# Side-chain substitutions in a minibinder against bacterial IMP dehydrogenase

The target was bacterial inosine-5'-monophosphate dehydrogenase, an enzyme of guanine nucleotide synthesis, possibly represented here by just one domain. The site was a mostly helical surface mixing hydrophobic and charged side chains, beside an arginine-bearing loop.

Target sequence: MNVGHILKAKGADVFTLRPEVSLAEVVQVLAERRIGAIVLVDEAGRVAGIVSERDVVRVLAKFGAGVLEKPIGEAMTVKVKTCSSETAIEEVLAIMTKGRFRHLPVIDGGRLSGIVSIGDVVKTKIEEAEREAEQMREYIAAG

Starting minibinder, 67 residues: MVRRYTVTSPSGKEYEVFIDDDDEVDVYTDDGPVMADGLRRPGRERDYFVFEVLDEEEEDLFTVYLD

Computed backbone of the complex, before any changes:
């Protein structure tokens, strides 16, 4: 199982914003689209970061409401970690666990091709375990 | 409404689990929050929630019933 399998199941669409937009604009998009994270992409099309609802809460708690008017790049320090469609889901979980990332942008051939969340990976693992249990049940019954 | 559970891993580690009406799960230990996620599954008499707790050196899968 790899990230490509997840993207086929959930879709590869990802919402992006420029890193120059304000934190307020990020908040508005998160709420309107009902999404947990936005990928920041620069003028050259390169991934500059990722912003989640949790990041927004942390920044507001630390700096107060005045930070909403600042560009997202000034409001927070952003670590950029990515994966590819070929990355195994076990490796994705390790990256997410070690770095405490709940989302990773997916890069294939130097371009953003999607986003994967911890929920996507966990759902995939649970569904795979359920399929394996059903296959074992069928094997036993056939024997 | 927030449902609260205590679950114990095979290694004996205890987690406090909170699941809200939007099926968001938050998991804690004595040392603070731990990453987790999961999903609701249909059951015969009641739904259940299956989730994975991602501790740095182990991963554990749990099931709790939604009363």
């Amino acid at each position: 199982m790899n990230v490509g399998h997840i993207l086929k199941a959930k879709g590869a669409d990802v919402f992006t914003l420029r890193p120059e937009v304000s934190l307020a604009e990020v908040v508005q998009v998160l709420a309107e689209r009902r999404i947990g994270a936005i990928v920041l992409v620069d003028e050259a099309g390169r991934v500059a970061g990722i912003v989640s609802e949790r990041d927004v809460v942390r920044v507001l708690a630390k700096f107060g409401a005045g930070v909403l008017e600042k560009p997202i790049g000034e409001a927070m320090t952003v670590k950029v970690k990515t994966c590819s469609s070929e990355t195994a889901i076990e490796e994705v979980l390790a990256i997410m666990t070690k770095g405490r990332f709940r989302h990773l942008p997916v890069i294939d051939g130097g371009r953003l091709s999607g986003i994967v969340s911890i929920g996507d990976v966990v759902k995939t693992k649970i569904e795979e375990a359920e399929r394996e249990a059903e296959q074992m049940r069928e094997y036993i019954a056939a024997g | 409404m927030v449902r609260r559970y205590t679950v114990t891993s095979p290694s004996g580690k205890e987690y406090e689990v909170f699941i809200d009406d939007d099926d968001e799960v938050d998991v804690y230990t004595d040392d603070g929050p731990v990453m987790a996620d999961g999903l609701r599954r249909p059951g015969r008499e009641r739904d259940y929630f299956v989730f994975e707790v991602l501790d740095e050196e182990e991963e554990d899968l749990f099931t709790v019933y939604l009363d």

All structures and binding outcomes here were computed, and none was measured in an assay. The starting design could not be placed reliably on the target, and it served as the first running best.

## Variant 1: D37P and E52R

With D37P in binder strand 4 and E52R in strand 5, predicted binding was weaker. Proline removes a backbone hydrogen-bond donor and arginine reverses a charge, but neither design had a dependable pose that could show what mattered.

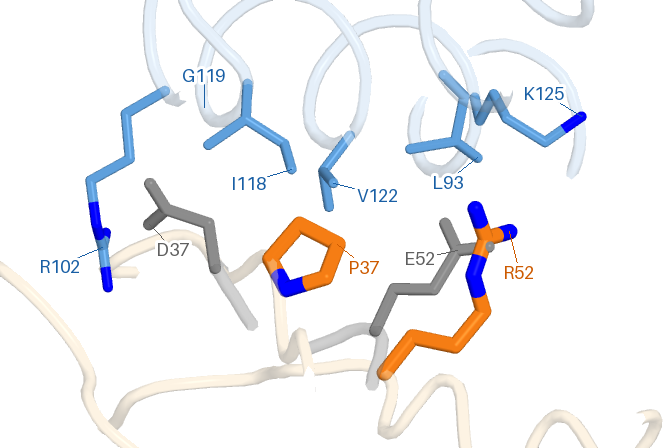
D37P and E52R with target Leu93, Arg102, Ile118, Val122 and Lys125, showing old side chains in gray, new ones in orange and target residues in blue. These views use one predicted model apiece and draw its polar contacts as dashes; the discussion ignores those that don't recur across predictions.

## Variant 2: P33Y and R41Y

The loop substitution P33Y, paired with R41Y in strand 4, was inferior to the start by the score. Tyrosines replaced a rigid proline and a positive charge, and the binder's position remained uncertain.

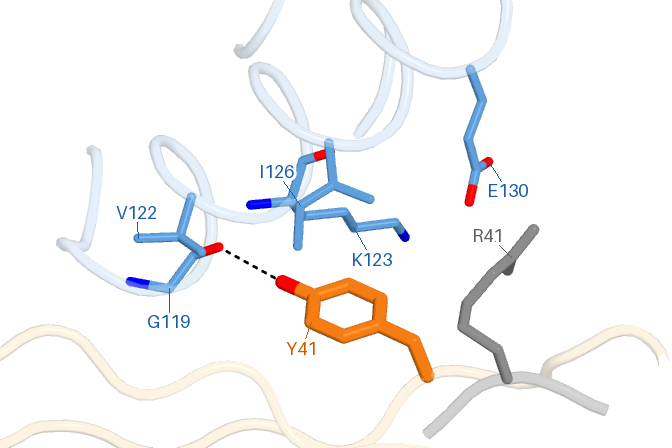
R41Y with target Val122, Lys123, Ile126 and Glu130.

## Variant 3: D26E and D55N

D26E in strand 3 and D55N in strand 5 were together predicted to be harmful. One lengthened an acidic side chain and the other neutralized one, with no trustworthy contacts to explain the loss.

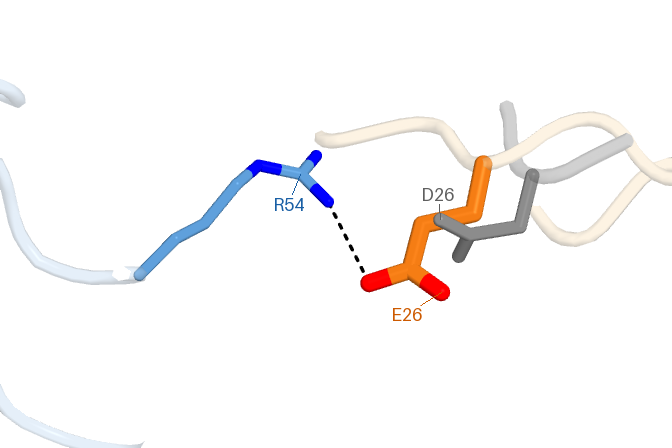
D26E with target Arg54.

## Variant 4: L39V and L61I

Predicted binding weakened with L39V in strand 4 and L61I in strand 6. Beta-branched residues generally suit strands, but these two did not settle the binder on the target.

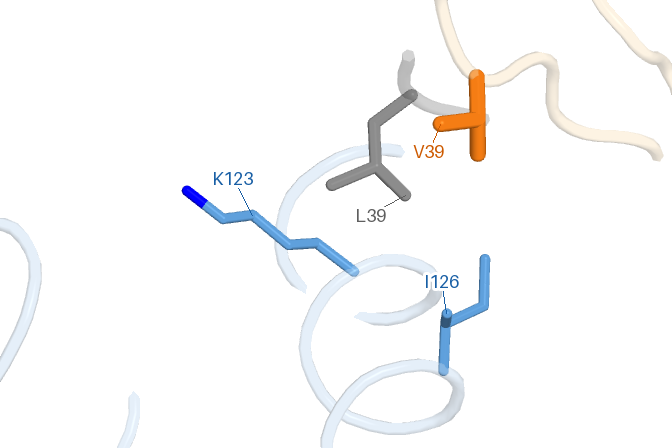
L39V with target Lys123 and Ile126.

## Variant 5: D37E and E56S

Combining D37E in strand 4 with E56S in a loop gave an inferior design by the score. One carboxylate moved outward and another disappeared, while the binding mode stayed unresolved.

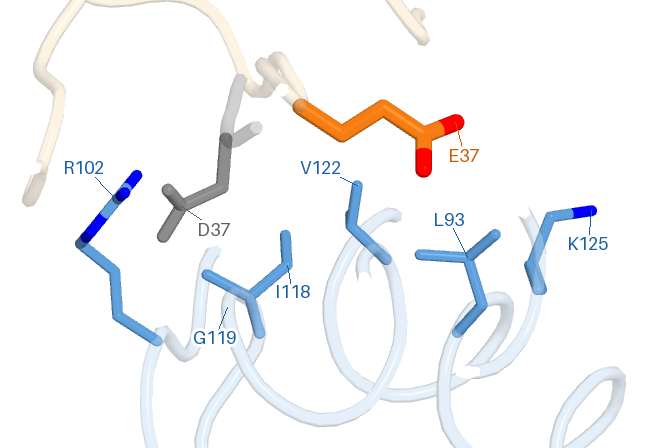
D37E with target Arg102, Ile118, Gly119 and Val122.

## Variant 6: R41K and L54G

R41K in strand 4 plus L54G in strand 5 was predicted to be harmful. Lysine kept the charge, whereas glycine removed a hydrophobic side chain and may have loosened the strand. No reliable pose was available to support that idea.

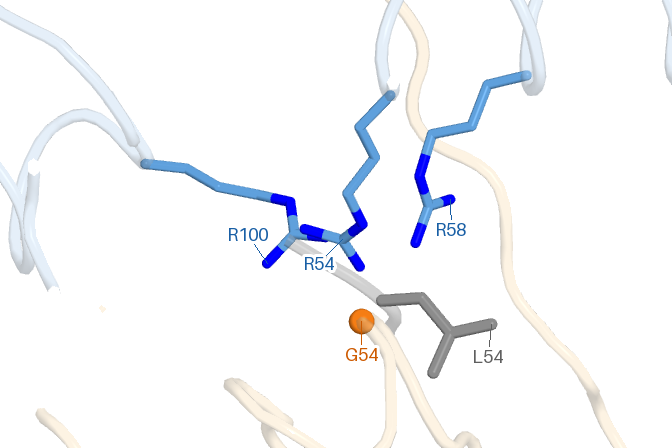
L54G, with the old binder laid onto the new pose, and target Arg54, Arg58 and Arg100.

## Variant 7: M35Q and D37T

M35Q in a loop and D37T in strand 4 left predicted binding weaker. A hydrophobic residue and an acid both became neutral and polar, and the placement was still too doubtful to interpret.

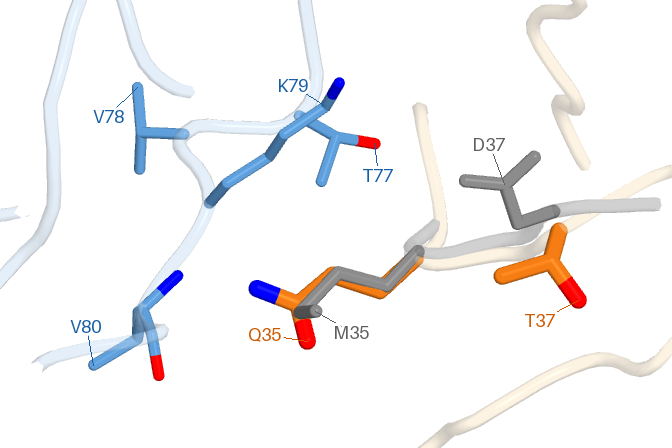
M35Q and D37T, with the old binder laid onto the new pose, and target Thr77, Val78, Lys79 and Val80.

## Variant 8: D37W and G38M

The adjacent strand 4 substitutions D37W and G38M were inferior by the score. Their added hydrophobic bulk produced no convincing pose, and the starting design remained the running best.

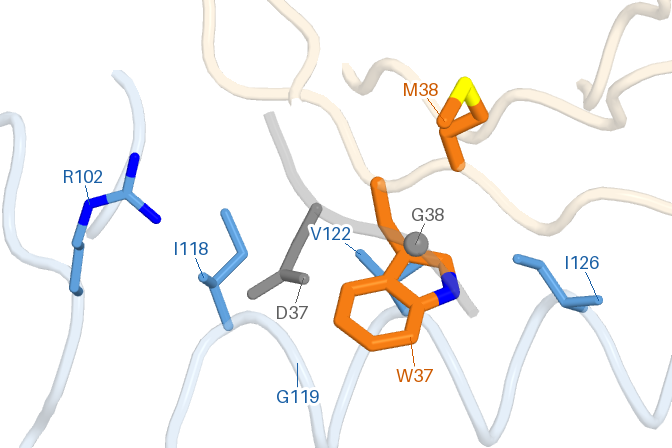
D37W and G38M with target Arg102, Ile118, Gly119, Val122 and Ile126.

## Variant 9: E59L and L61M

With E59L and L61M, both in strand 6, predicted binding was far stronger, and this became the running best. The binder now had a well-defined position. Its Met61 lay against target Lys125 and Ile126, while its Leu59 just grazed target Leu93 and Thr97.

Flexible methionine plausibly fitted the surface formed by an isoleucine and the hydrocarbon stem of a lysine. Leucine may have spared the cost of putting a carboxylate beside a hydrophobic patch. The substitutions came together, so neither could be given the credit alone.

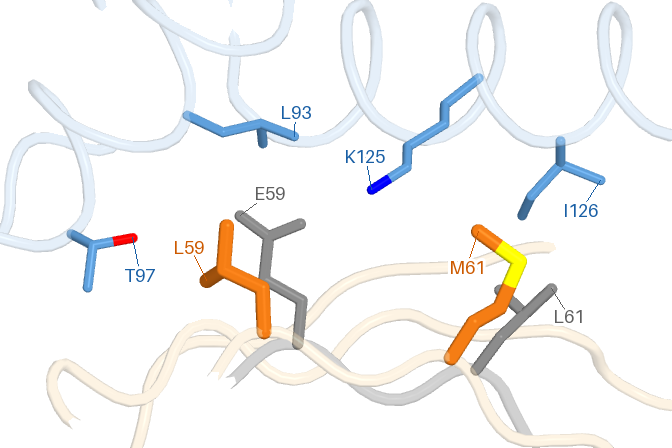
E59L and L61M with target Leu93, Thr97, Lys125 and Ile126.

## Variant 10: P33L and D37W

When P33L and D37W were added to variant 9, the modelled interface deteriorated sharply. The binder's loop residue Pro33 had only brushed target Arg100, but Asp37 in strand 4 had rested on target Ile118 and Gly119. Afterwards there was no reliable pose. A helix surface at a glycine allows close approach, so tryptophan may have been too large, although losing proline could also have altered the loop.

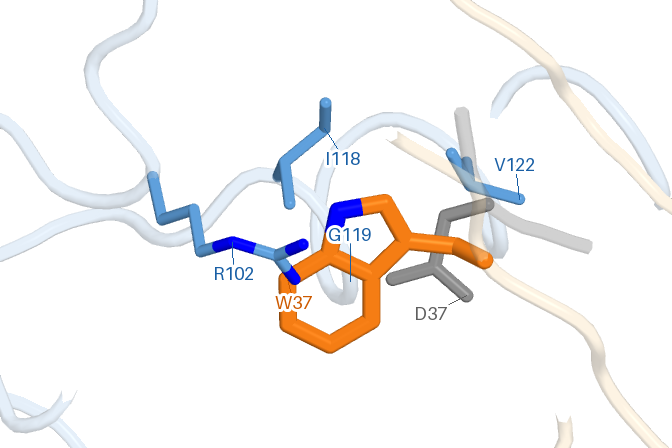
D37W with target Arg102, Ile118, Gly119 and Val122.

## Variant 11: R3Q and Y5F

R3Q and Y5F in strand 1 were predicted to be helpful, and both joined the running best. Neither position made a consistent target contact before or after, so the contacts did not explain the gain. Removing a positive charge and a hydroxyl may have acted through the binder's fold or overall charge.

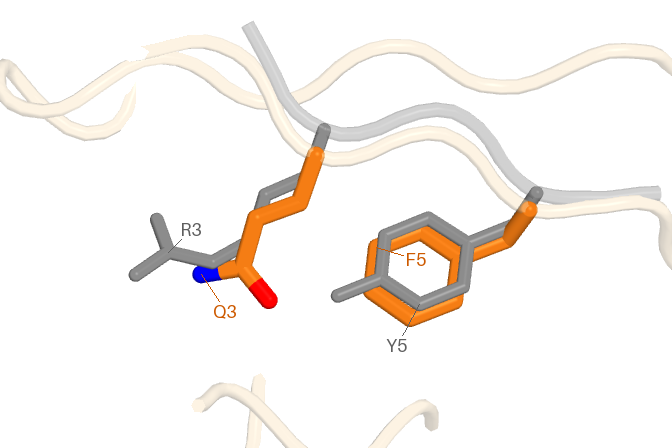
R3Q and Y5F, with no target residue close enough to be drawn.

## Variant 12: K13R and E56D

K13R in strand 2 with E56D in a loop was inferior to variant 11 by the score. Binder position 13 had no lasting target contact in either form. Binder Glu56 had leaned on target Thr97, whereas the shorter Asp56 formed a salt bridge with target Arg100. An ion pair competing with water may have been worth less than the packing it replaced.

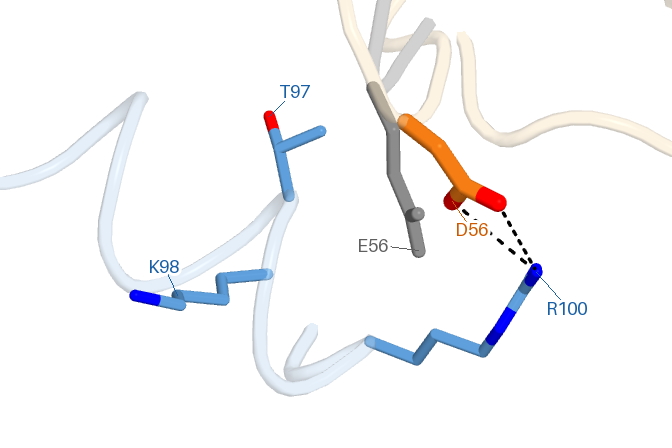
E56D with target Thr97, Lys98 and Arg100.

## Variant 13: R41I and Y48F

Predicted binding became much weaker with R41I in strand 4 and Y48F in strand 5. Binder Arg41 had lain against target Glu130 and formed a salt bridge with it, while binder Tyr48 had touched the same glutamate lightly. The variant could no longer be placed with confidence. Both substitutions removed polar groups, which probably left that target acid without a suitable partner.

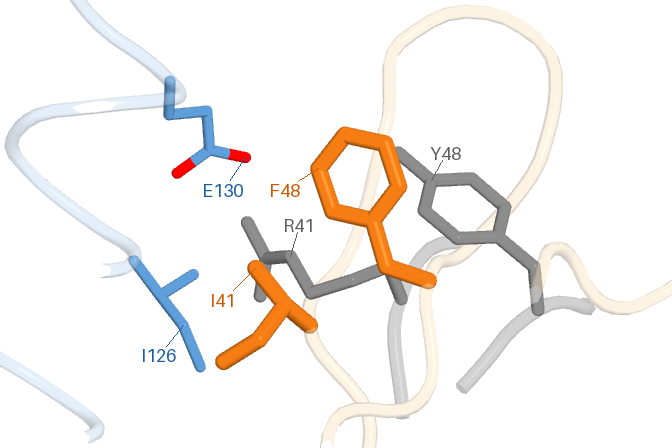
R41I and Y48F with target Ile126 and Glu130.

## Variant 14: M35E and L54Y

M35E and L54Y were predicted to be very harmful. The binder's loop residue Met35 had nestled among target Met96, Arg100, Phe101 and Arg102, and its Leu54 in strand 5 had covered target Leu93, Thr97 and Ile118. The defined pose was lost. Despite the nearby arginines, glutamate may have been a poor match for the target's methionine and phenylalanine, and tyrosine may have crowded a space that suited leucine.

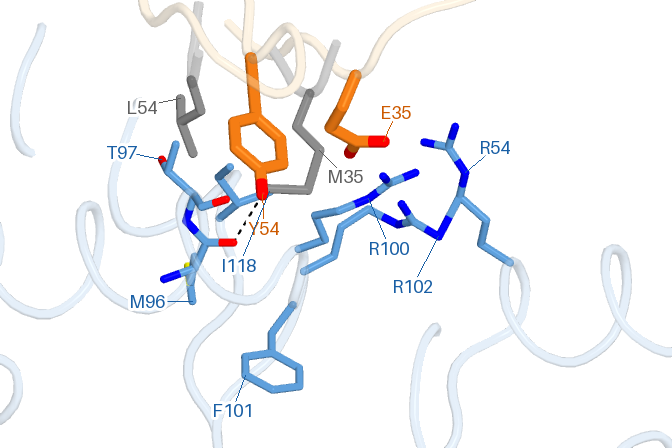
L54Y and M35E with target Met96, Thr97, Arg100, Phe101, Arg102 and Ile118.

## Variant 15: P33E and A36F

P33E in the loop and A36F in strand 4 made a design far inferior by the score. Both binder positions had made only glancing contacts, Pro33 with target Arg100 and Ala36 with target Arg102 and Ile118, yet no dependable pose survived. Light contact need not mean spare room: phenylalanine may not have fitted. As in variant 10, the loop may also have needed proline's rigidity.

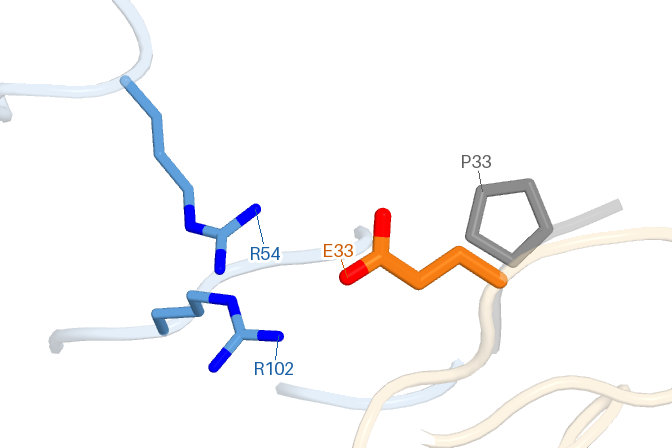
P33E, with the variant laid onto the earlier design's pose, and target Arg54 and Arg102.

## Variant 16: M35S and L54F

The modelled interface deteriorated severely with M35S and L54F. The hydrophobic contacts of binder Met35 around target Met96 and Phe101, and of binder Leu54 around target Leu93 and Ile118, gave way to an uncertain placement. Serine probably lacked methionine's nonpolar reach, and phenylalanine may have been too bulky. Like variant 14, this paired a polar residue at 35 with an aromatic at 54, leaving their effects unseparated.

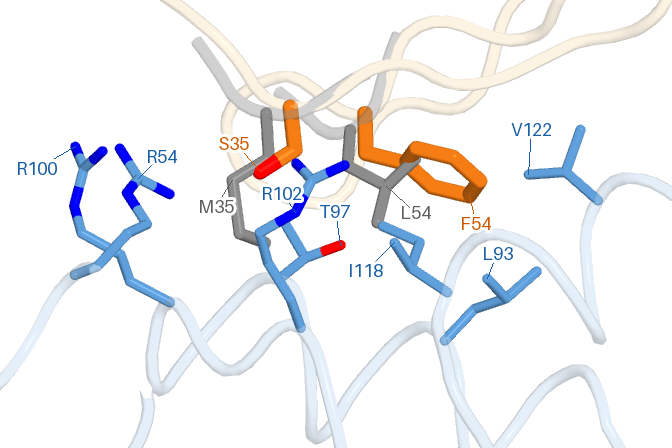
L54F and M35S with target Leu93, Thr97, Arg100, Arg102, Ile118 and Val122.

## Variant 17: E52M and D60T

With E52M in strand 5 and D60T in strand 6, the modelled interface improved over variant 11, giving a new running best. Binder Glu52 had sat against target Val122 and Lys125, forming a salt bridge with the lysine. Met52 gave up that bridge, kept both packing contacts and also reached target Leu93. Binder position 60 had no persistent target contact in either form.

Elsewhere, binder Asp37 gained packing with target Val122, binder Glu56 with target Lys98, and binder Met61 with target Ala129. Methionine plausibly suited this hydrophobic patch and let the sheet sit more snugly, though D60T could have contributed indirectly.

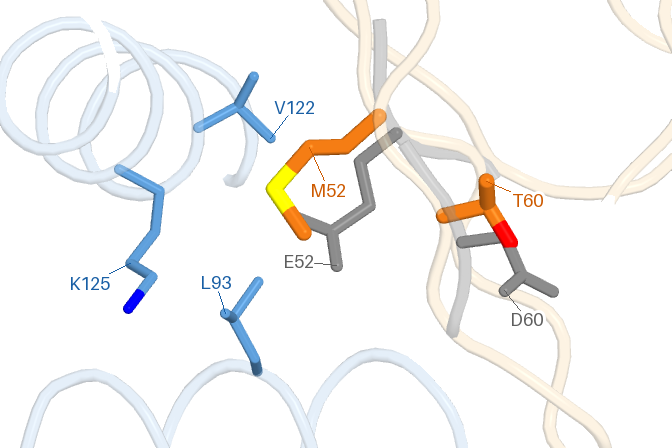
E52M and D60T with target Leu93, Val122 and Lys125.

## Variant 18: V50S and L54R

V50S and L54R, both in strand 5, made predicted binding far weaker than for variant 17. Binder Ser50 still met target Ile126, as valine had. Binder Arg54 kept contact with target Thr97 and hydrogen-bonded to it, but lost leucine's contacts with target Leu93 and Ile118.

Binder Met35 also came away from target Met96, and binder Glu56 from target Thr97 and Lys98. A new salt bridge from binder Asp37 to target Arg102, and packing of binder Arg41 against target Glu130, did not compensate. Polar contacts seemed a poor exchange for hydrophobic coverage here.

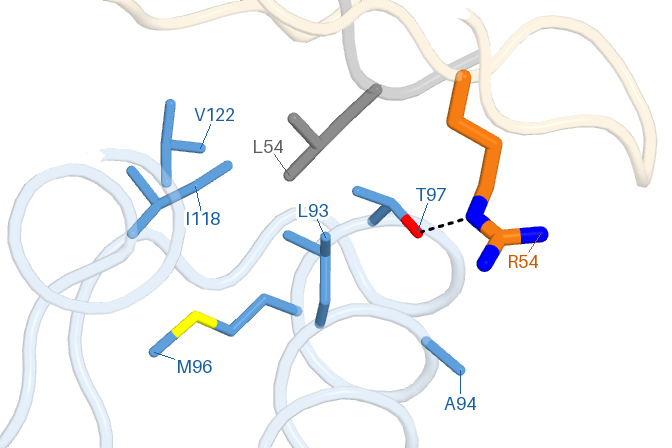
L54R with target Leu93, Met96, Thr97, Ile118 and Val122.

## The overall best design

Variant 17 was the overall best, carrying R3Q, Y5F, E52M, E59L, D60T and L61M. Its predicted binding was far stronger than the start's, and its interface was modelled with confidence.

Final sequence: MVQRFTVTSPSGKEYEVFIDDDDEVDVYTDDGPVMADGLRRPGRERDYFVFMVLDEEELTMFTVYLD

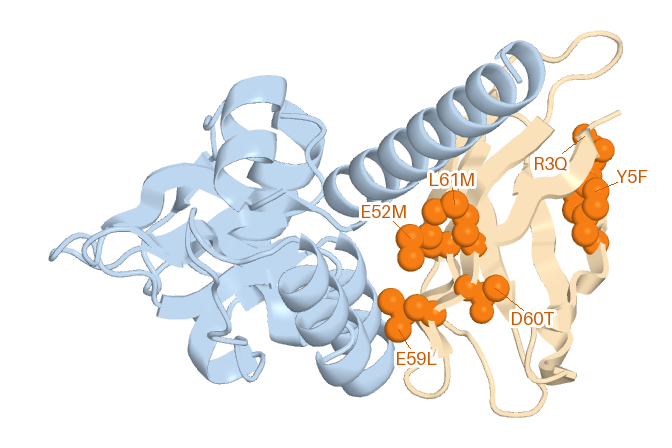
The whole final complex, with the target in pale blue, the binder in pale orange and side chains that differ from the start as orange spheres.

## What this target wants from a binder

The predictions favored a sheet presenting nonaromatic hydrophobic side chains to the target's helices. Binder Met52, Leu54 and Leu59 converged on target Leu93, while binder Leu39, Val50 and Met61 gathered around target Ile126. From a loop, binder Met35 covered target Met96, Arg100, Phe101 and Ile118.

Around that core, they favored arginine at binder position 41 to pair with target Glu130, glutamate at 56 to reach target Thr97 and Lys98, and a compact aspartate at 37 against target Ile118, Gly119 and Val122.

They disfavored variants with polar residues at binder positions 35 or 50, aromatics or arginine at 54, large rings at 36 or 37, or the loss of Pro33 or Arg41. Because substitutions always came in pairs, each of these preferences is an inference. Overall, the predictions favored preserving well-fitted nonpolar packing over trading it for another salt bridge or hydrogen bond.